# Tuning a minibinder for a DUF3788 family protein

The target was a DUF3788 family protein from Bacteroidaceae.

Target sequence: MIVLFSVKLILTNKEEYPDDSVLERVLQQSYPMYRQMLQQLQAGGIEVAWNYYNDGKAWLGKLMWKKKNLGWLHVYSGMFRITIYFTEKYKPGVIGLDIPQNIKDGFLQASPSGKLIPLTLPIAQEQDLAVLLCLTEYKKKCR

Starting binder sequence: QNLFAPDPWVRAENIAHRVIKMLDRGVSVEDALAFARQFLGPGLVRMLADIVEDYMEQRKGENQ

Backbone model:
Amino acid sequence: MIVLFSVKLILTNKEEYPDDSVLERVLQQSYPMYRQMLQQLQAGGIEVAWNYYNDGKAWLGKLMWKKKNLGWLHVYSGMFRITIYFTEKYKPGVIGLDIPQNIKDGFLQASPSGKLIPLTLPIAQEQDLAVLLCLTEYKKKCR
Amino acid sequence: QNLFAPDPWVRAENIAHRVIKMLDRGVSVEDALAFARQFLGPGLVRMLADIVEDYMEQRKGENQ
Repeated sequence: MIVLFSVKLILTNKEEYPDDSVLERVLQQSYPMYRQMLQQLQAGGIEVAWNYYNDGKAWLGKLMWKKKNLGWLHVYSGMFRITIYFTEKYKPGVIGLDIPQNIKDGFLQASPSGKLIPLTLPIAQEQDLAVLLCLTEYKKKCR
Repeated sequence: QNLFAPDPWVRAENIAHRVIKMLDRGVSVEDALAFARQFLGPGLVRMLADIVEDYMEQRKGENQ
């Protein structure tokens, strides 16, 4: 049963930087997966940079490789998601990656209104991390 | 989603699409962001600027 009025970003306190203790509290059972994601991203030279966006009233993470923003990290109560943007030019390349078809289908059905297409990936299990790593390595080449 | 959705990130993303169309028509980044400021506060404009930078990096490969 799903009773959902809205799904809201949980890191809303400007005075509470999303350090490990804050993230452990809000992510709960998903926190070990977050830690594993950080370790695997760091092995590829990717760091999370947190910023608080006043008029959005939330902290967002940026997945940074050198000076490039590869994607966005959104944190909710007990879960987190990554969004990576690709232009239409790189759509065939994304479809050609060794990632699950349901992810490709969601990407193909994403907003048709612009030239910038979001790929949204909830991270809940190790297979999701493998997909994320594949996507971020590809995004490094989208230049 | 509509412009009155409670999630400001959706609203910022919708404005980003309009900004991108302006850029493709030759409007400067400065003028396109000035347009965005009519609808978004400084925080979301900063987020949008990061999205635009990502777009412009990816677009460079298209304009060779």

All structures and binding effects described here were predicted by computer, and none was measured.

## 1. D24E + L44Y + R46L

In the starting binder, D24 formed a salt bridge with target K115, and R46 grazed target Y52. L44 rested against target D55 and G56, with a backbone hydrogen bond to D55. Replacing all three was predicted to destabilize the complex severely. The mutant could not be placed reliably on the target, and the damage could not be assigned to any one substitution.

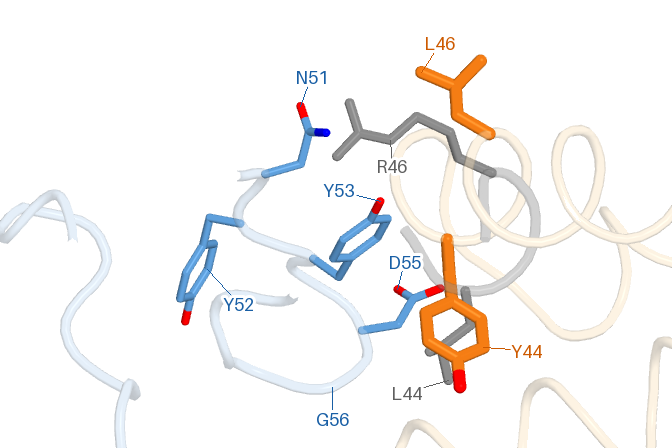
L44Y and R46L near target Y52, D55 and G56, with old side chains gray, new ones orange and target residues blue. In every panel, a dashed line is a polar contact in that particular model; some don't hold up in repeat predictions, and the text doesn't count them.

## 2. L44Y

This mutant changed only the binder leucine beside target D55 and G56. It was predicted to destabilize the complex relative to the start. Tyrosine kept the leucine's contacts, including the backbone hydrogen bond, and also reached target Y53. The contacts alone did not explain the loss, though the ring may have been too bulky here.

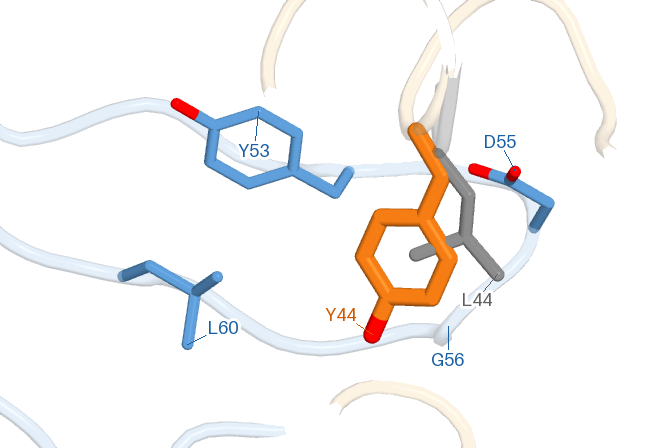
L44Y beside target Y53, D55, G56 and L60.

## 3. Y55D

Binder Y55, which lay against target T87 and L116, became aspartate. A large destabilization was predicted, and no trustworthy binding arrangement emerged. A short, charged side chain probably could not cover the surface that the ring had, and would be costly to bury next to a leucine.

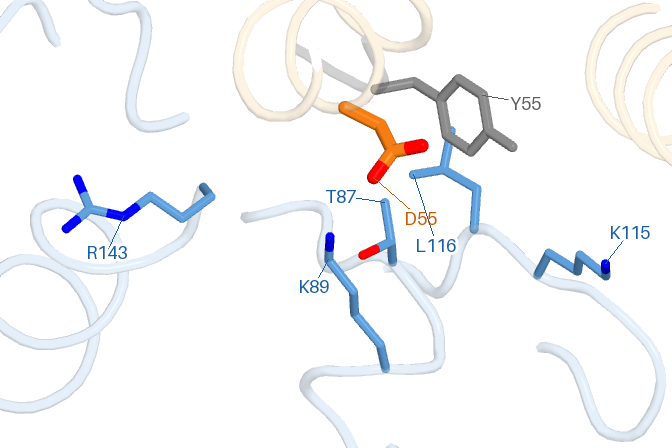
Y55D with target T87, K115 and L116.

## 4. Q58A

Binder Q58 hydrogen bonded to the backbone of target Y85 and T87 while nestling among F86, T87, Y90 and C142. Trimming it to alanine was predicted to destabilize the complex greatly.

Of those partners, alanine kept only T87. It gained a backbone hydrogen bond with target R143, and binder I51 reached target L116. Apparently these could not replace an amide that both filled the site and satisfied the target's backbone groups.

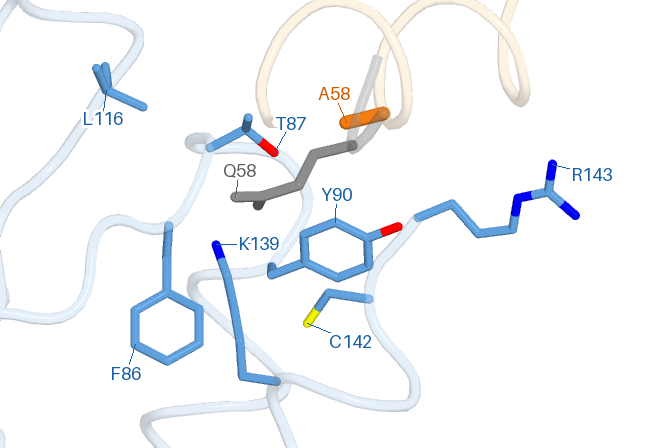
Q58A among target F86, T87, Y90, C142 and R143.

## 5. R46Q

Glutamine replaced binder R46, which only brushed target Y52. The substitution was predicted to destabilize the complex. Q46 made no lasting contact with the target, but losing so light a touch was a thin explanation. Arginine's charge may have helped at a distance.

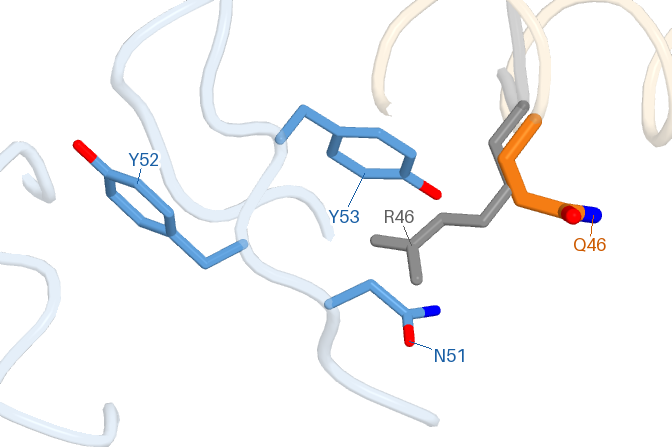
R46Q near target N51, Y52 and Y53.

## 6. G41S

Binder G41, a loop residue whose backbone hydrogen bonded to target D55, became serine. The prediction was a much less stable complex.

Serine still touched D55, but the backbone bonds to it from binder positions 41 and 43 disappeared. Other contacts shifted too: binder R11 paired with target D55, and binder E13 left target Y85. Glycine can adopt backbone angles that other residues resist, and the loop probably needed that freedom to cradle the aspartate.

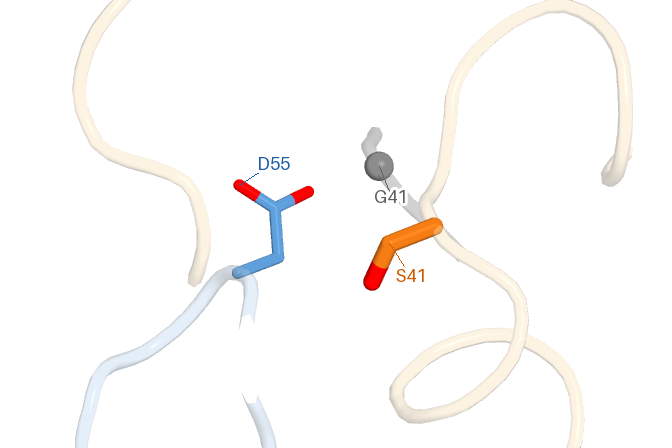
G41S next to target D55.

## 7. M47I

Binder M47 sat on a hydrophobic patch formed by target Y53, L60 and W72. Switching to isoleucine left predicted stability about the same. The new side chain met the same residues, suggesting a comparable fit, and the starting binder remained the best design so far.

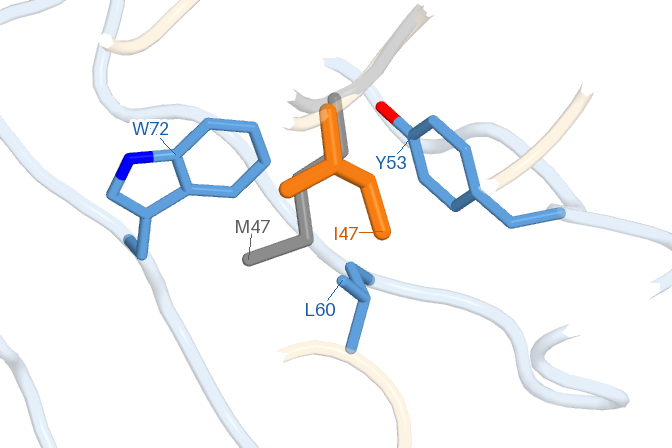
M47I against target Y53, L60 and W72.

## 8. G43T + D54F + E62W

On the binder, G43 made a backbone hydrogen bond to target D55, D54 formed a salt bridge with target K139, and E62 leaned on target K89. Together, the substitutions were predicted to destabilize the complex heavily, and they left its geometry uncertain. Added bulk or the removal of the salt bridge could have been responsible.

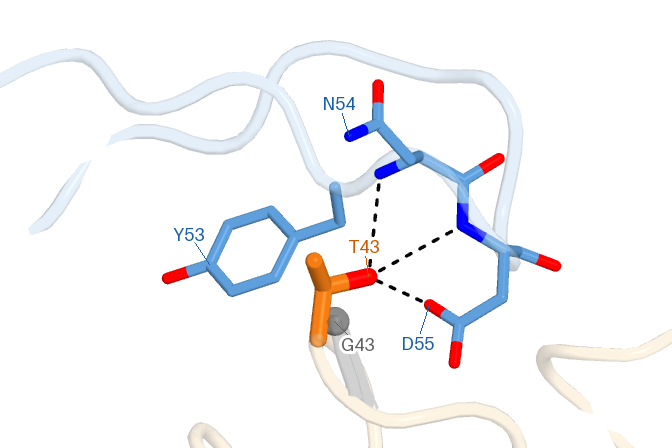
G43T beside target Y53, N54 and D55.

## 9. E13L

Leucine replaced E13 in the binder's first helix, where the glutamate touched target Y85 and hydrogen bonded to it. This was predicted to stabilize the complex, and the mutant became the best design so far.

L13 only skimmed Y85. Elsewhere, binder W9 gained a hydrogen bond to the backbone of target G56 and binder Y55 reached target K115, while binder M47 lost target L60. A plausible reading is that stripping water from the glutamate had cost more than its hydrogen bond repaid.

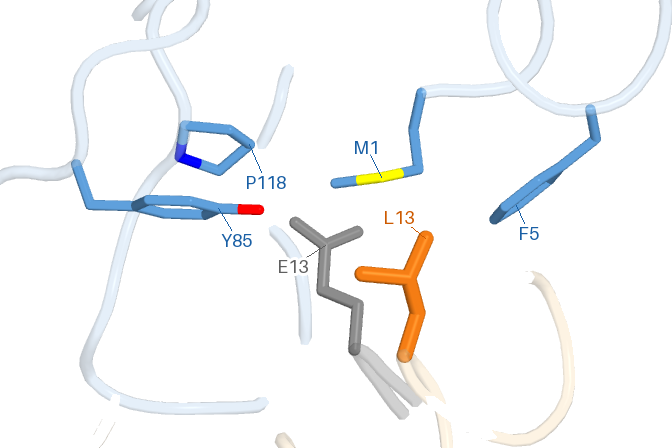
E13L with target M1, F5, Y85 and P118.

## 10. D54K + Y55A + E62P

With E13L carried forward, binder D54 paired with target K139, Y55 lay across target T87, K115 and L116, and E62 lightly touched target T87 and K89. Changing all three was predicted to destabilize the complex sharply. No dependable bound structure resulted. Placing lysine opposite lysine and removing the aromatic ring were both likely liabilities, though their effects were not separated from the proline's.

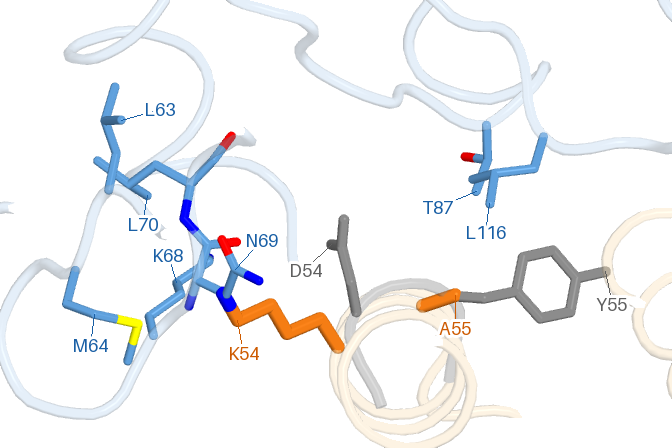
Y55A and D54K overlaid on the earlier design's pose, with target K68, N69, T87 and L116.

## 11. M47L

Binder M47, now touching target Y53 and W72, became leucine. The complex was predicted to be less stable than with E13L alone. Leucine kept both partners, but binder I51 lost its contact with W72. Since isoleucine had been tolerated in the starting binder, side chain shape probably mattered alongside hydrophobicity.

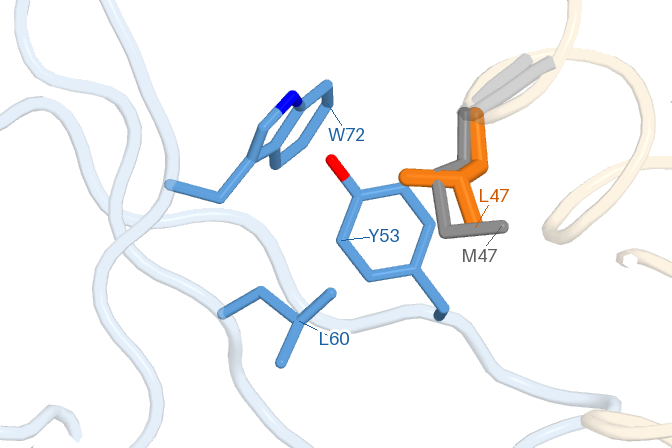
M47L facing target Y53, L60 and W72.

## 12. E62M

Near the binder's C terminus, E62 made only glancing contact with target T87 and K89. Methionine there had little effect on predicted stability and was not kept. It settled against K89, but a contact from a presumably mobile tail may have been worth little.

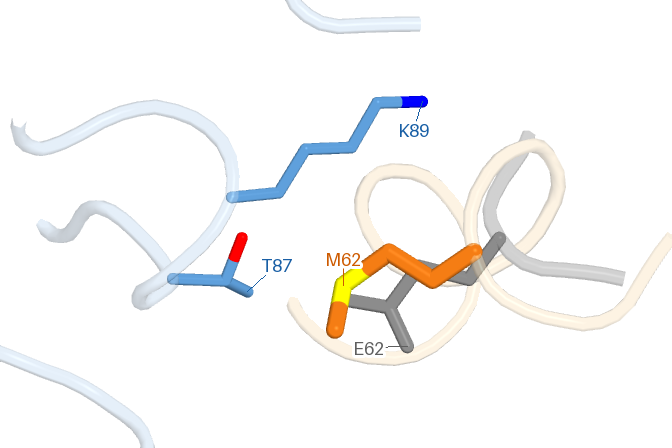
E62M near target T87 and K89.

## 13. D54Y

This mutant exchanged binder D54, the salt bridge partner of target K139, for tyrosine. Strong destabilization was predicted, with no reliable placement of the binder. Position 54 had previously changed only in combinations, so this result isolated its importance. The site likely needed the negative charge, the small size, or both.

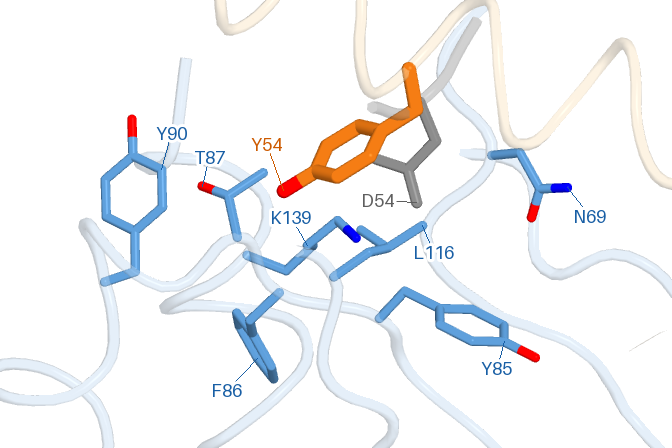
D54Y among target N69, Y85, F86 and K139.

## 14. K60M

Binder K60, whose positive charge sat close to that of target R143, became methionine. Predicted stability hardly moved, and the substitution was dropped. M60 grazed R143, and binder E62 gained a hydrogen bond to target T87. Any repulsion from the lysine had probably been mild, perhaps screened by water.

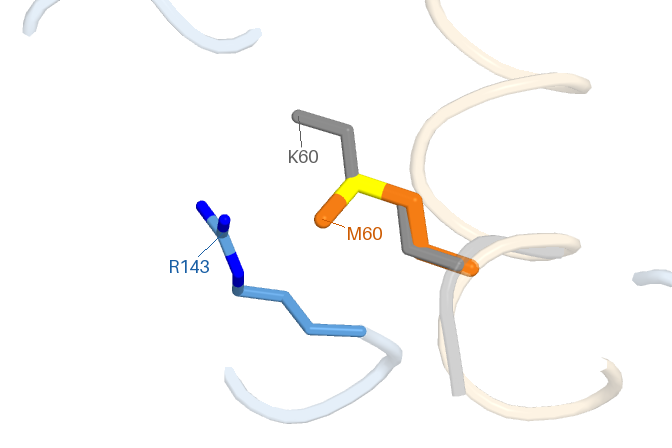
K60M alongside target R143.

## 15. M47F

Phenylalanine took the place of binder M47 against target Y53 and W72. The substitution was predicted to stabilize the complex, making E13L + M47F the best design so far.

F47 reached target L60 as well as Y53 and W72. Binder I51 gained contact with target Y85, although binder Y55 lost target K115 and L116. A broad, rigid ring probably suited this largely aromatic patch better than methionine, isoleucine or leucine did.

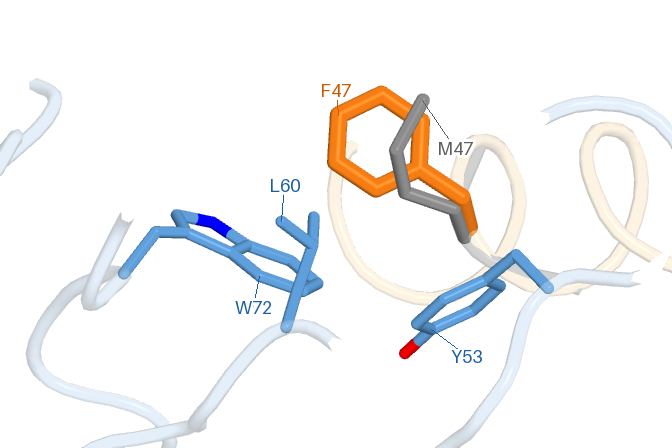
M47F with target Y53, L60 and W72.

## 16. G43N + L44M + K60R

Binder G43 and L44 both offered backbone hydrogen bonds to target D55, L44 also touched target G56, and K60 skimmed target R143. The triple substitution was predicted to destabilize the complex markedly.

N43 lay against target Y53 and N54, M44 touched D55, and R60 still only brushed R143. Both backbone bonds to D55 were gone. That echoed G41S and was a likely cause, although no single substitution could be blamed.

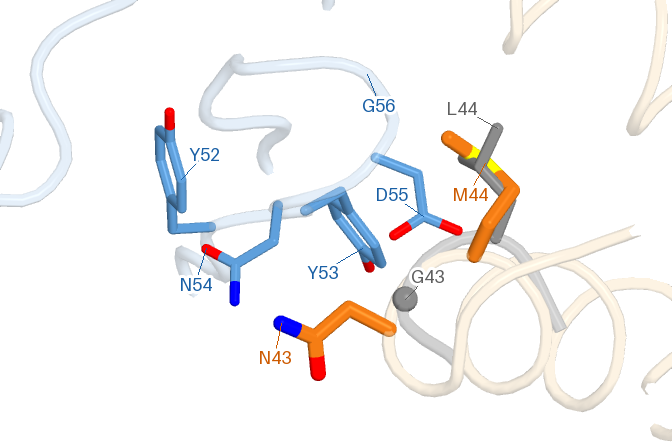
L44M and G43N near target Y53, N54, D55 and G56.

## 17. I15V + A16K + F47Y

Binder I15 and A16 had no persistent target contacts, while F47 covered target Y53, L60 and W72. This combination was predicted to stabilize the complex, and all three substitutions entered the best design so far.

K16 hydrogen bonded to target Y85, Y47 retained the phenylalanine's partners, and V15 made no steady contact. Binder W9 gained target A58 and binder H17 hydrogen bonded to target S113, while binder D24 lost its salt bridge with target K115. Lysine's long reach may have helped, but the gain could only be credited to the set.

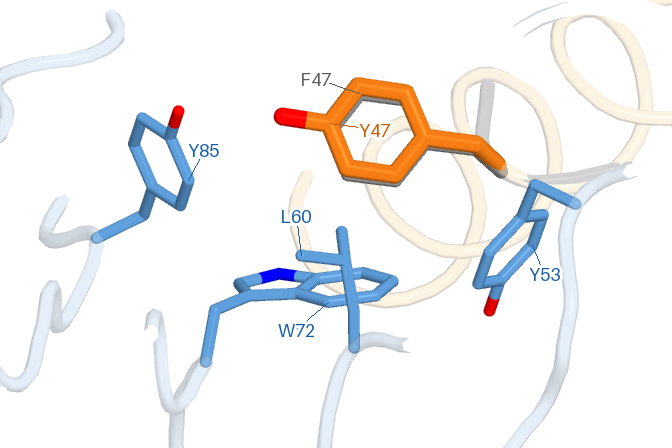
F47Y amid target Y53, L60, W72 and Y85.

## 18. H17K + G43D + R46S

Binder H17 hydrogen bonded to target S113, the G43 backbone bonded to target D55, and R46 now lacked a steady partner. Substituting all three was predicted to leave stability roughly unchanged, so none was adopted.

K17 touched S113 without the hydrogen bond, and S46 stayed unengaged. D43 lost the backbone bond and brought a like charge near target D55, but it met target Y53 and hydrogen bonded to target N54. Gains and losses may have cancelled.

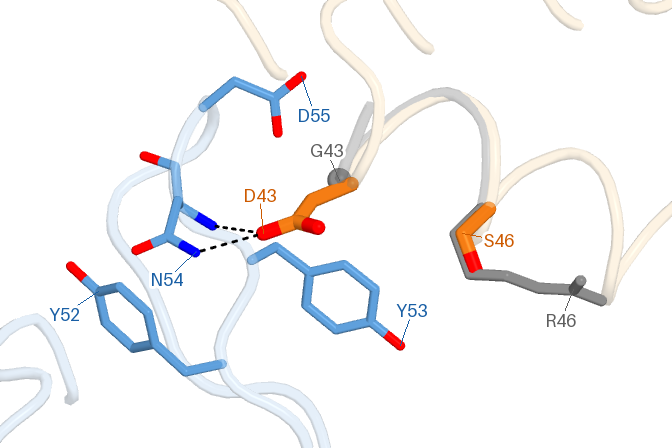
G43D and R46S beside target Y52, Y53, N54 and D55.

## 19. K60Q

Glutamine replaced binder K60, whose backbone now hydrogen bonded to target K89. The predicted effect was essentially neutral, and lysine was retained. Q60 had no regular target contact, while binder E57 gained a salt bridge with target K68. As with K60M, this side chain seemed to matter little.

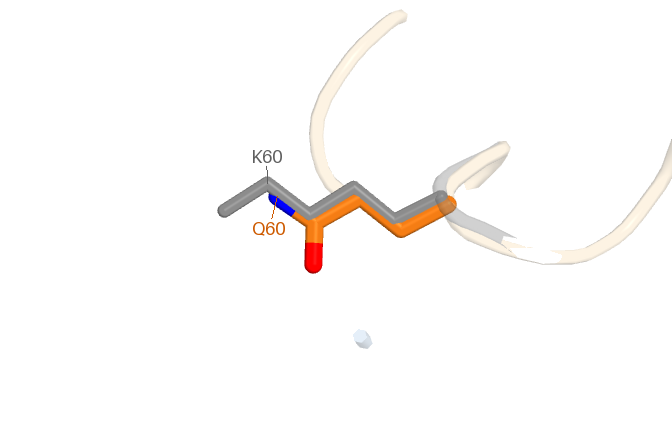
K60Q, with no target residue close enough to be drawn.

## The final design and what the target favors

The best design overall was mutant 17, which differed from the start by E13L + I15V + A16K + M47Y. Its interface was modelled with confidence, and its complex was predicted to be far more stable than the starting one.

Final binder sequence: QNLFAPDPWVRALNVKHRVIKMLDRGVSVEDALAFARQFLGPGLVRYLADIVEDYMEQRKGENQ

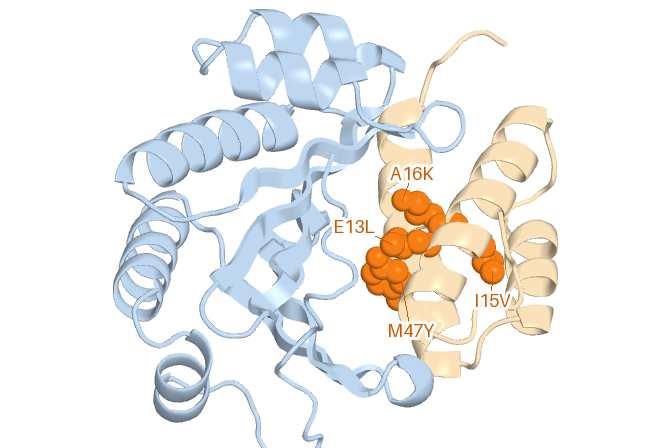
The whole final complex, with the target pale blue, the binder pale orange and side chains that differ from the start as orange spheres.

The predictions favored an interface anchored by the binder's third helix. That meant aspartate at 54 for target K139, tyrosine at 55 over target T87 and L116, and glutamine at 58 for the backbone of target Y85 and T87. The single replacement tried at each was very costly. Position 47 did best with an aromatic ring against target Y53, L60 and W72.

They also favored binder G41, G43 and L44, whose backbones held target D55. Serine at 41 and tyrosine at 44 were changes to avoid, as were glutamine at 46 and leucine at 47. Replacing G43 was tolerated only in a combination that made new hydrogen bonds to target N54.

On the binder's first helix, W9 spread from target L9 to Y53 and L60, though it was never varied. Near target Y85, the predictions preferred leucine to glutamate at 13, and lysine at 16 was part of a favorable set. Single substitutions at binder positions 60 and 62 offered no clear predicted benefit.